Q: The target is a DUF3718 domain-containing protein from Colwelliaceae: MKVTYYIVFFVFTYTLLPTPSYAFNISKNICEYIAADDKKRLRKLLKQNRLKLRKLFTHISCNADNMLIFAAKRKTNKVGELLVKKLPKEVLKEHLAETESLSPEIATLIKERIK

The starting nanobody, numbered sequentially, is: QVQLQESGGGLVQAGGSLRLSCAASGRTLSDYATGWFRQAPGTEREFVAAIIAAFGLTYYADSVKGRFTISIDKAKNTVYLQMNSLKPEDTAVYYCAAGSLSYGTGGPEYWGQGTQVTVSS

Folding the sequences together gives this model.
């Protein structure tokens, strides 16, 4: 009982400290923010690293999906709207059909953007 | 599967310079975060420097900023650590590490065998 409490306490303290391997966790953090529909943390990460979503899109996958399809599968609409706003229209057109089968709401945003 | 091979370690006097190389095979490093860690006897492995070539980003531990420079030669699939103004406290085994950008797993997934750097006073 007391040993288990001690282990849990150490896990909590590690979550409060910045990791020295930040560079190696950037894709994990992006995917977690998409899954949680956490637009605020995603924007903060992009700003802190001077990154643009269009630059990330071709390099980062979440559970073997690109960021747009991952958001559509999880129906994360706040992040989905941000992706639709920031990604190139050509990328949006390429993924419209698959997005529509996964999230009609995100697909509607794509259709409005690409008219 | 990524295989990493470090080279360029050795003995150098304080104030001197060394260049470490990390040659990768199996996959191109341009799809990875790649970097260097070091471990001195009786200590934990510590972060030194990293590069994410796809994003044009570099990161350095405070203890090496201004003295060490990480770079990549994409054609050779090789990452370099230029170490200048070396100090005895830089003495360690230096490990190359790589972590995929494609899976969102976090942390280094692949490690080299390490190369010894010894800085004498």
């Amino acid at each position: 009982m007391k040993v288990t409490y001690y282990i849990v306490f150490f896990v909590f303290t590690y979550t409060l400290l910045p990791t020295p391997s930040y560079a190696f966790n950037i894709s994990k953090n992006i995917c977690e923010y998409i899954a949680a529909d956490d637009k605020k943390r995603l924007r903060k990460l992009l700003k802190q690293n001077r990154l643009k979503l269009r630059k990330l899109f071709t390099h980062i996958s979440c559970n073997a999906d690109n960021m747009l399809i991952f958001a559509a599968k999880r129906k994360t609409n706040k992040v989905g709207e941000l992706l639709v706003k920031k990604l190139p229209k050509e990328v949006l057109k390429e993924h419209l059909a698959e997005t529509e089968s996964l999230s009609p709401e995100i697909a509607t945003l794509i259709k409005e953007r690409i008219k | 599967q990524v295989q990493l091979q470090e080279s360029g370690g050795g003995l150098v006097q304080a104030g001197g310079s060394l260049r470490l190389s990390c040659a990768a095979s199996g996959r191109t490093l341009s799809d990875y975060a790649t970097g260097w860690f070091r471990q001195a006897p009786g200590t934990e492995r510590e972060f030194v420097a990293a590069i994410i070539a796809a994003f044009g980003l570099t990161y350095y531990a405070d203890s090496v900023k201004g003295r060490f420079t990480i770079s990549i030669d994409k054609a050779k699939n090789t990452v370099y650590l230029q170490m200048n103004s070396l100090k005895p406290e830089d003495t360690a085994v230096y490990y190359c590490a790589a972590g995929s950008l494609s899976y969102g797993t976090g942390g280094p997934e692949y490690w080299g065998q390490g190369t010894q750097v010894t800085v004498s006073s």

All structures and binding effects here are computed, with no experimental test.

What does the binder replacement Ala50→Val in CDR2 do?

A: It is predicted to be harmful. Ala50 rests against target Phe24, and valine keeps that contact while adding target Ala23. The contacts don't explain the setback, though a branched side chain may crowd this spot.

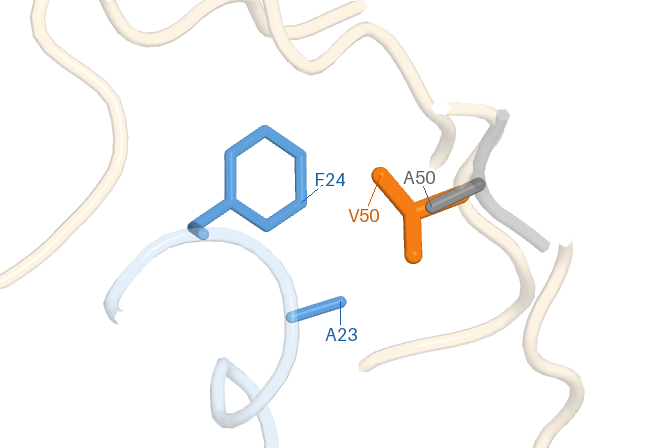
Ala50→Val beside target Ala23 and Phe24, with the old side chain gray, the new one orange and target residues blue. In every panel, a dashed line is a polar contact in that particular model; a bond that most other predictions lack is treated as absent in the text.

Q: What about Tyr59→Leu in CDR2 with Pro108→Leu in CDR3?

A: The pair is expected to reduce affinity sharply. Leu59 still meets target Tyr22 and Ala23 but, having no hydroxyl, loses the hydrogen bond to target Asn49. Leu108 gives up proline's contact with target Phe24. Either loss could be responsible.

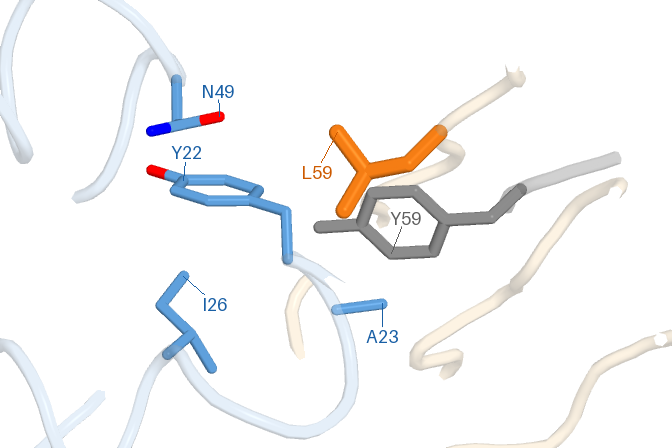
Tyr59→Leu with target Tyr22, Ala23, Ile26 and Asn49.

Q: And Ala54→Trp in CDR2 with Gly107→Tyr in CDR3?

A: Predicted binding diminishes greatly. Trp54 adds a hydrogen bond to target His59, which alanine already touches. Tyr107 lies against target Pro20, but glycine's backbone hydrogen bonds to target Phe24 and Asn25 disappear, perhaps because they need a backbone shape that glycine adopts more easily.

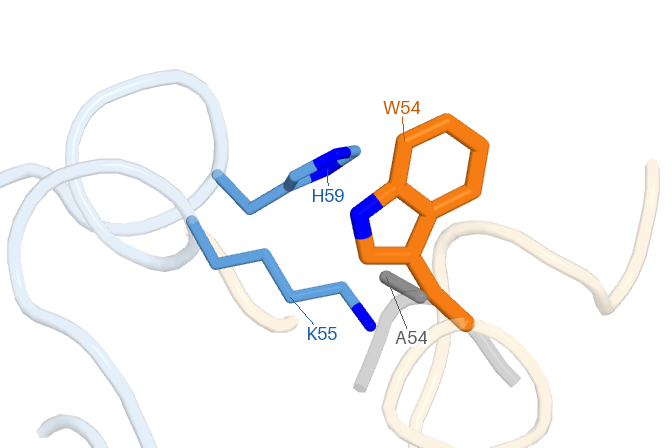
Ala54→Trp near target Lys55 and His59.

Q: How does Leu57→Tyr in CDR2 fare?

A: It is predicted to be very harmful. Leucine touches target Asn49 and Leu51. Tyrosine retains both, reaches target Arg50, and hydrogen-bonds to the backbone of Asn49 and Arg50. These added contacts leave the decline unexplained.

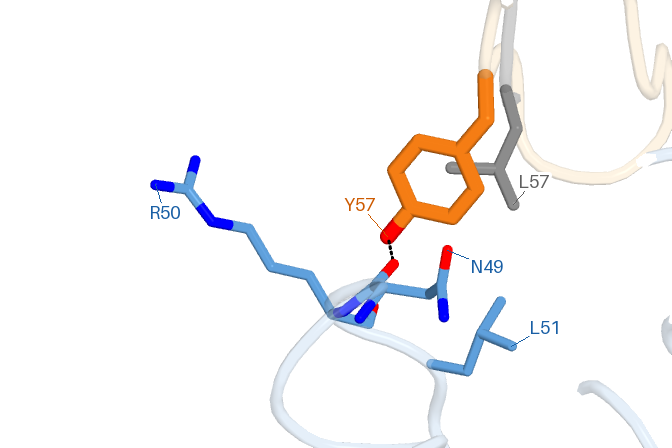
Leu57→Tyr with target Asn49, Arg50 and Leu51.

Q: What happens with Gly107→Ser and Pro108→Phe in CDR3?

A: Expected affinity falls steeply. Phe108 touches target Phe24 as proline does, but Ser107 loses the backbone hydrogen bonds to target Phe24 and Asn25, and binder Phe37 separates from Phe24. This again suggests a preference for glycine at 107, although neither variant isolates it.

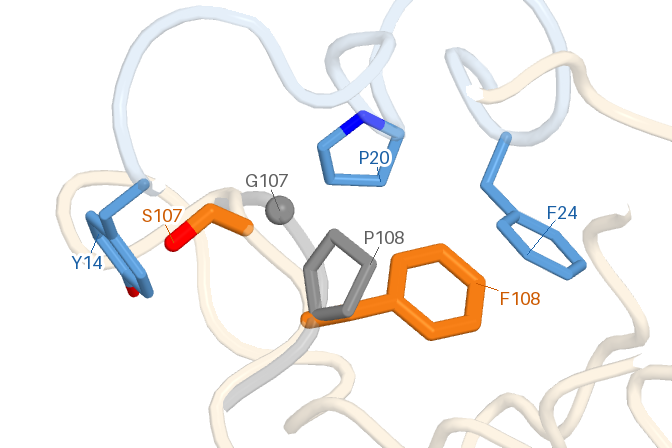
Gly107→Ser and Pro108→Phe near target Tyr14, Pro20 and Phe24, with the old binder laid onto the new pose.

Q: What of Gly99→Tyr with Tyr103→Asp, also in CDR3?

A: Together they are predicted to diminish binding. Gly99 only grazes target Phe24, whereas Tyr99 sits against it and target Lys28. Tyr103 brushes target Ser61 and Asn63, and Asp103 only Ser61. Binder Pro108 loses Phe24, and binder Gly107 loses its hydrogen bond to target Asn25. The cost cannot be assigned to either replacement.

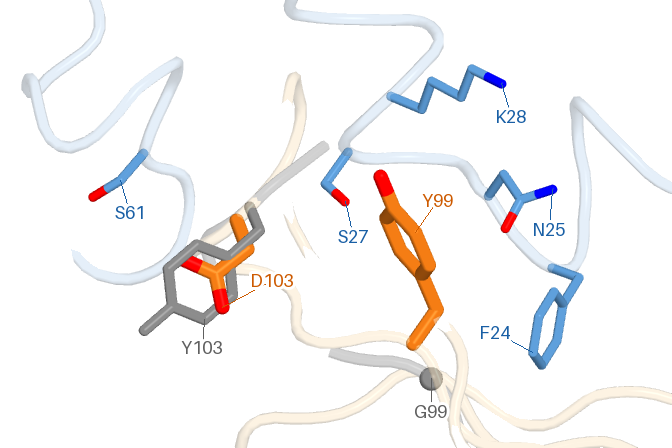
Gly99→Tyr and Tyr103→Asp with target Phe24, Asn25, Ser27, Lys28 and Ser61.

Q: And Gly99→Val with Glu109→Asp in the same loop?

A: This variant is expected to enhance affinity, and it replaces the starting design as the parent. Val99 turns glycine's marginal contact with target Phe24 into a full one, while neither acidic residue at 109 holds a target contact. Binder Phe47 also gains Phe24, binder Ile52 reaches target Ile26, and the backbone of binder Ser100 hydrogen-bonds to target Ser27.

A compact hydrophobic group against the aromatic ring is a plausible cause, but valine is not tested alone. Binder Gly107 and Pro108 lose the same contacts as in the previous variant, so those seem dispensable.

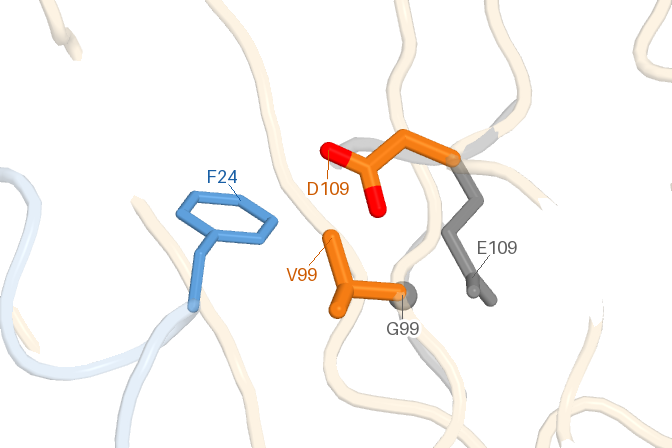
Gly99→Val and Glu109→Asp, shown with target Phe24.

Q: What do Gly35→Leu in CDR1 and Tyr59→Trp do?

A: They are predicted to be strongly harmful. Leu35 presses on target Phe24, which glycine hardly reaches. Trp59 also meets Phe24, abandoning tyrosine's contacts with target Tyr22 and Ala23 and its hydrogen bond to target Asn49. Binder Ala33 and Phe37 lose Phe24, suggesting that the added bulk displaces the ring's existing neighbors.

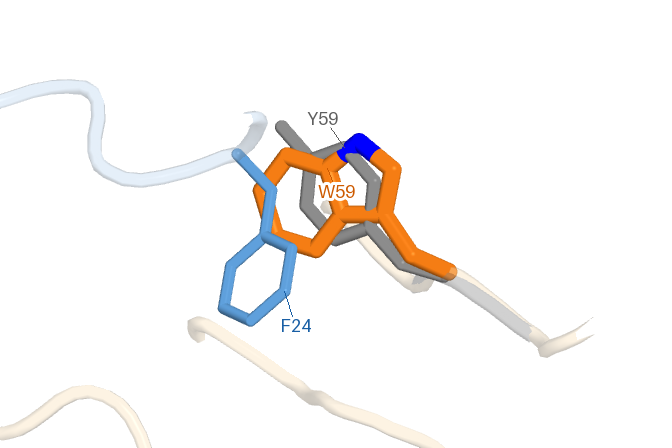
Tyr59→Trp near target Phe24, with the old binder laid onto the new pose.

Q: How about Phe55→His in CDR2 with Leu101→Tyr in CDR3?

A: A large reduction in affinity is expected. In the parent, Phe55 lies against target Leu51, Leu56, His59 and Ile60, and Leu101 also meets Ile60. The variant cannot be placed reliably on the target, so its contacts are unknown. More polar side chains may suit this largely hydrophobic patch poorly.

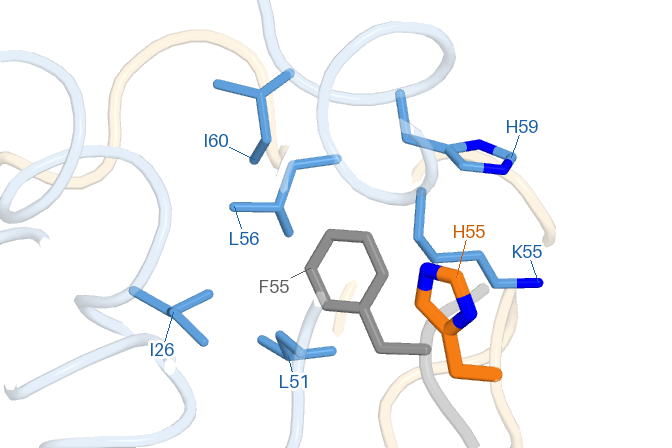
Phe55→His laid onto the parent's pose, near target Ile26, Leu51, Lys55, Leu56, His59 and Ile60.

Q: What does Ala33→Ile in CDR1 do?

A: It is predicted to boost binding and is carried into the parent. Both side chains contact target Phe24, but isoleucine offers more nonpolar surface and probably fills the space beside the ring better. The backbone hydrogen bond to target Ser27 shifts from binder Ser100 to Leu101, while binder Ile52 loses target Ala23 and binder Thr105 loses target Ala64.

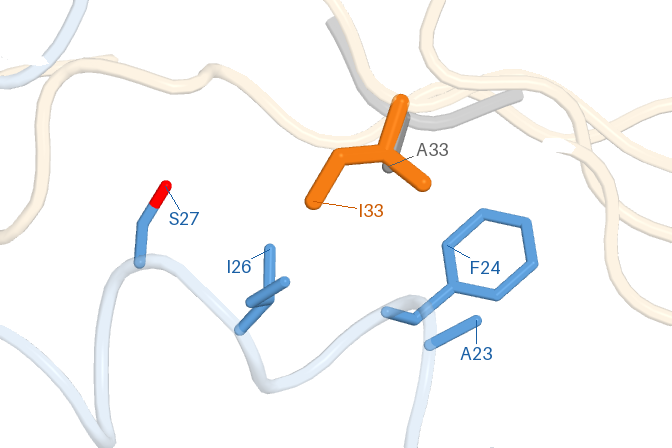
Ala33→Ile with target Ala23, Phe24, Ile26 and Ser27.

Q: And Ser102→Arg in CDR3?

A: It is predicted to be harmless but brings no clear gain, so the parent stays. Serine hydrogen-bonds to target Ser61, whereas arginine only skims it and target His59. That bond apparently contributes little.

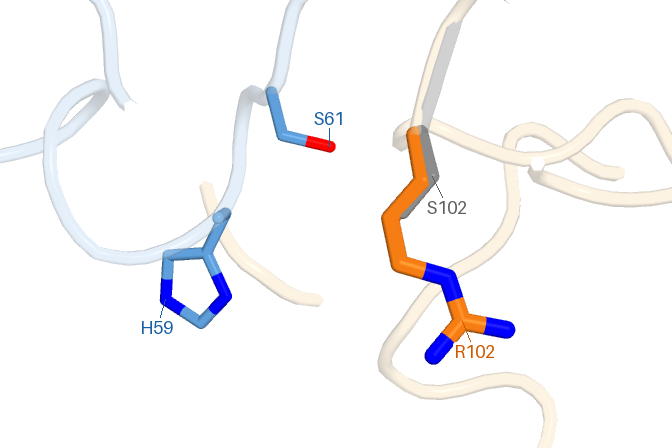
Ser102→Arg beside target His59 and Ser61.

Q: What comes of Ile33→Trp with Tyr103→His?

A: The combination is predicted to diminish binding severely. The parent's Ile33 touches target Phe24. Its Tyr103 now lies along target Ser27, Lys28 and Cys31, with backbone-to-backbone hydrogen bonds to target Ser61 and Asn63. The variant's position is too uncertain to describe new contacts. Tryptophan may be too bulky, histidine may cover less surface, or both.

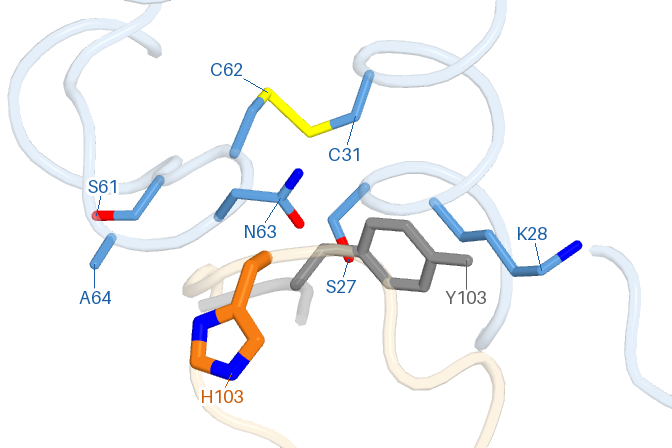
Tyr103→His with target Ser27, Lys28, Cys31 and Ser61 through Ala64.

Q: How does Ser100→Asn in CDR3 compare?

A: Expected affinity is essentially unchanged, and the parent keeps serine. Both small polar residues make only glancing contact with target Ser27, so this side chain probably matters little to the interface.

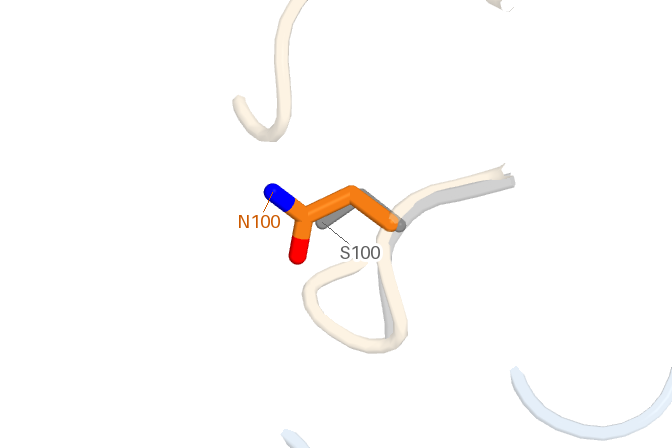
Ser100→Asn, with no target residue close enough to draw.

Q: What about Phe55→Leu?

A: This replacement is predicted to be helpful, and the variant becomes the parent. Leucine keeps phenylalanine's contacts with target Leu51, Leu56 and His59 but drops target Ile60, and binder Ile52 loses target Ile26. The contacts alone don't explain the gain. A smaller side chain that remains hydrophobic may settle more comfortably into the patch.

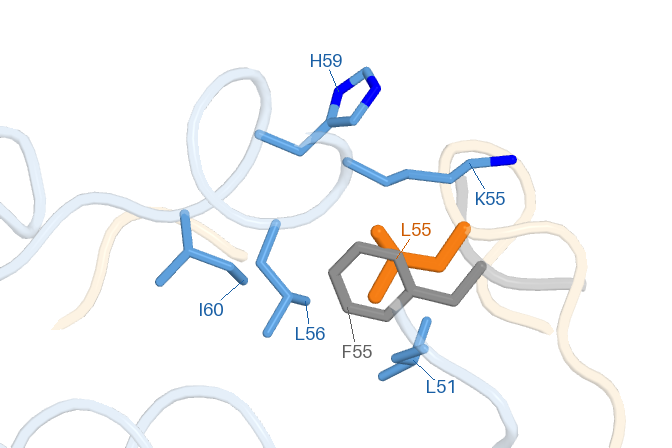
Phe55→Leu among target Leu51, Lys55, Leu56, His59 and Ile60.

Q: And Leu57→Thr with Gly104→Ser in CDR3?

A: They are expected to reduce affinity. Leu57 rests on target Leu51, while the shorter, more polar threonine scarcely reaches it or target Asn49. Position 104 grazes target Asn63 either way, but binder Thr105 loses its contact there. Weaker hydrophobic contact at 57 is a plausible cause, though serine may contribute.

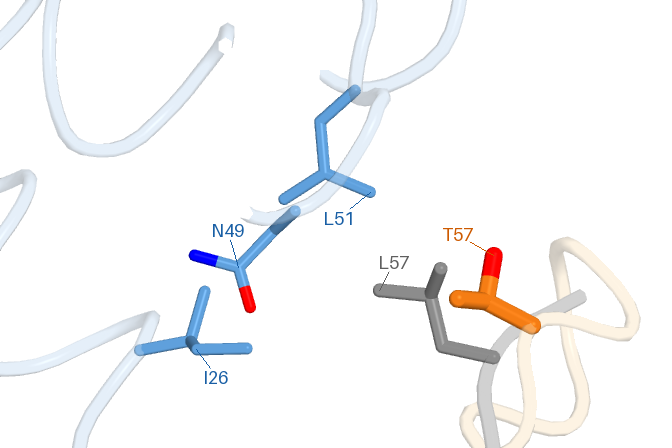
Leu57→Thr near target Ile26, Asn49 and Leu51.

Q: What does Ala54→Pro do?

A: It is predicted to be harmful. Proline touches target His59 as alanine does, and binder Leu55 gains target Lys55, so the contacts offer no clear reason. Proline's rigid backbone might strain CDR2.

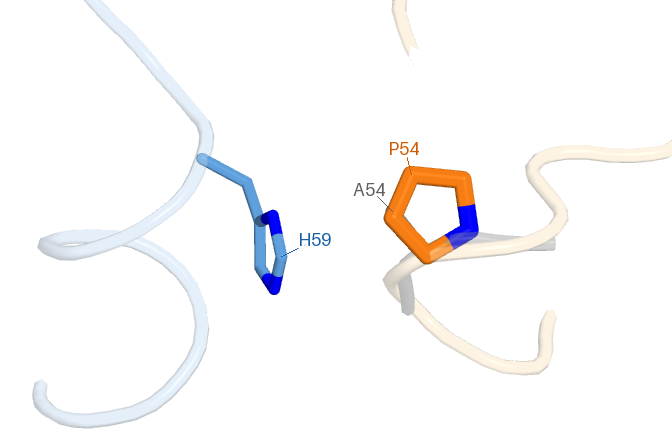
Ala54→Pro beside target His59.

Q: Which design is best overall?

A: The parent carrying Ala33→Ile, Phe55→Leu, Gly99→Val and Glu109→Asp is predicted to bind far better than the start, and its interface is modeled with confidence. Its sequence is: QVQLQESGGGLVQAGGSLRLSCAASGRTLSDYITGWFRQAPGTEREFVAAIIAALGLTYYADSVKGRFTISIDKAKNTVYLQMNSLKPEDTAVYYCAAVSLSYGTGGPDYWGQGTQVTVSS

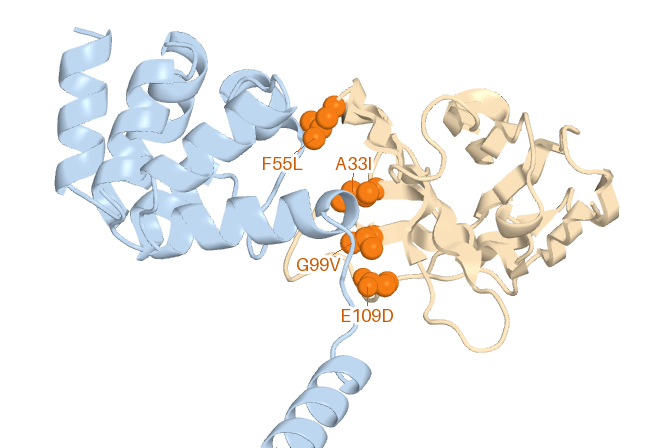
The whole final complex, with the target pale blue, the binder pale orange and side chains that differ from the start as orange spheres.

Q: What does this target want from a binder?

A: The predictions favor a snug hydrophobic enclosure for target Phe24, formed by binder Ile33, Ala50, Ala97 and Val99 with framework Phe37 and Phe47. They also favor medium-sized nonpolar side chains on the patch around target Leu51, Leu56, His59 and Ile60, supplied by binder Leu55, Leu57 and Leu101, with a small Ala54 alongside.

Binder Tyr59 and Tyr103 combine aromatic contact with hydrogen bonds, Tyr59 to target Asn49 and Tyr103 through its backbone to target Ser61 and Asn63. Keeping both, along with binder Gly107, looks preferable, though that evidence comes from paired replacements. Binder positions 100 and 102 appear more tolerant.

In the binder, the predictions disfavor valine at 50, proline at 54 and tyrosine at 57. Less certainly, they argue against bulky new residues around target Phe24 and more polar ones on the hydrophobic patch. Extra contacts alone are a poor guide to predicted affinity.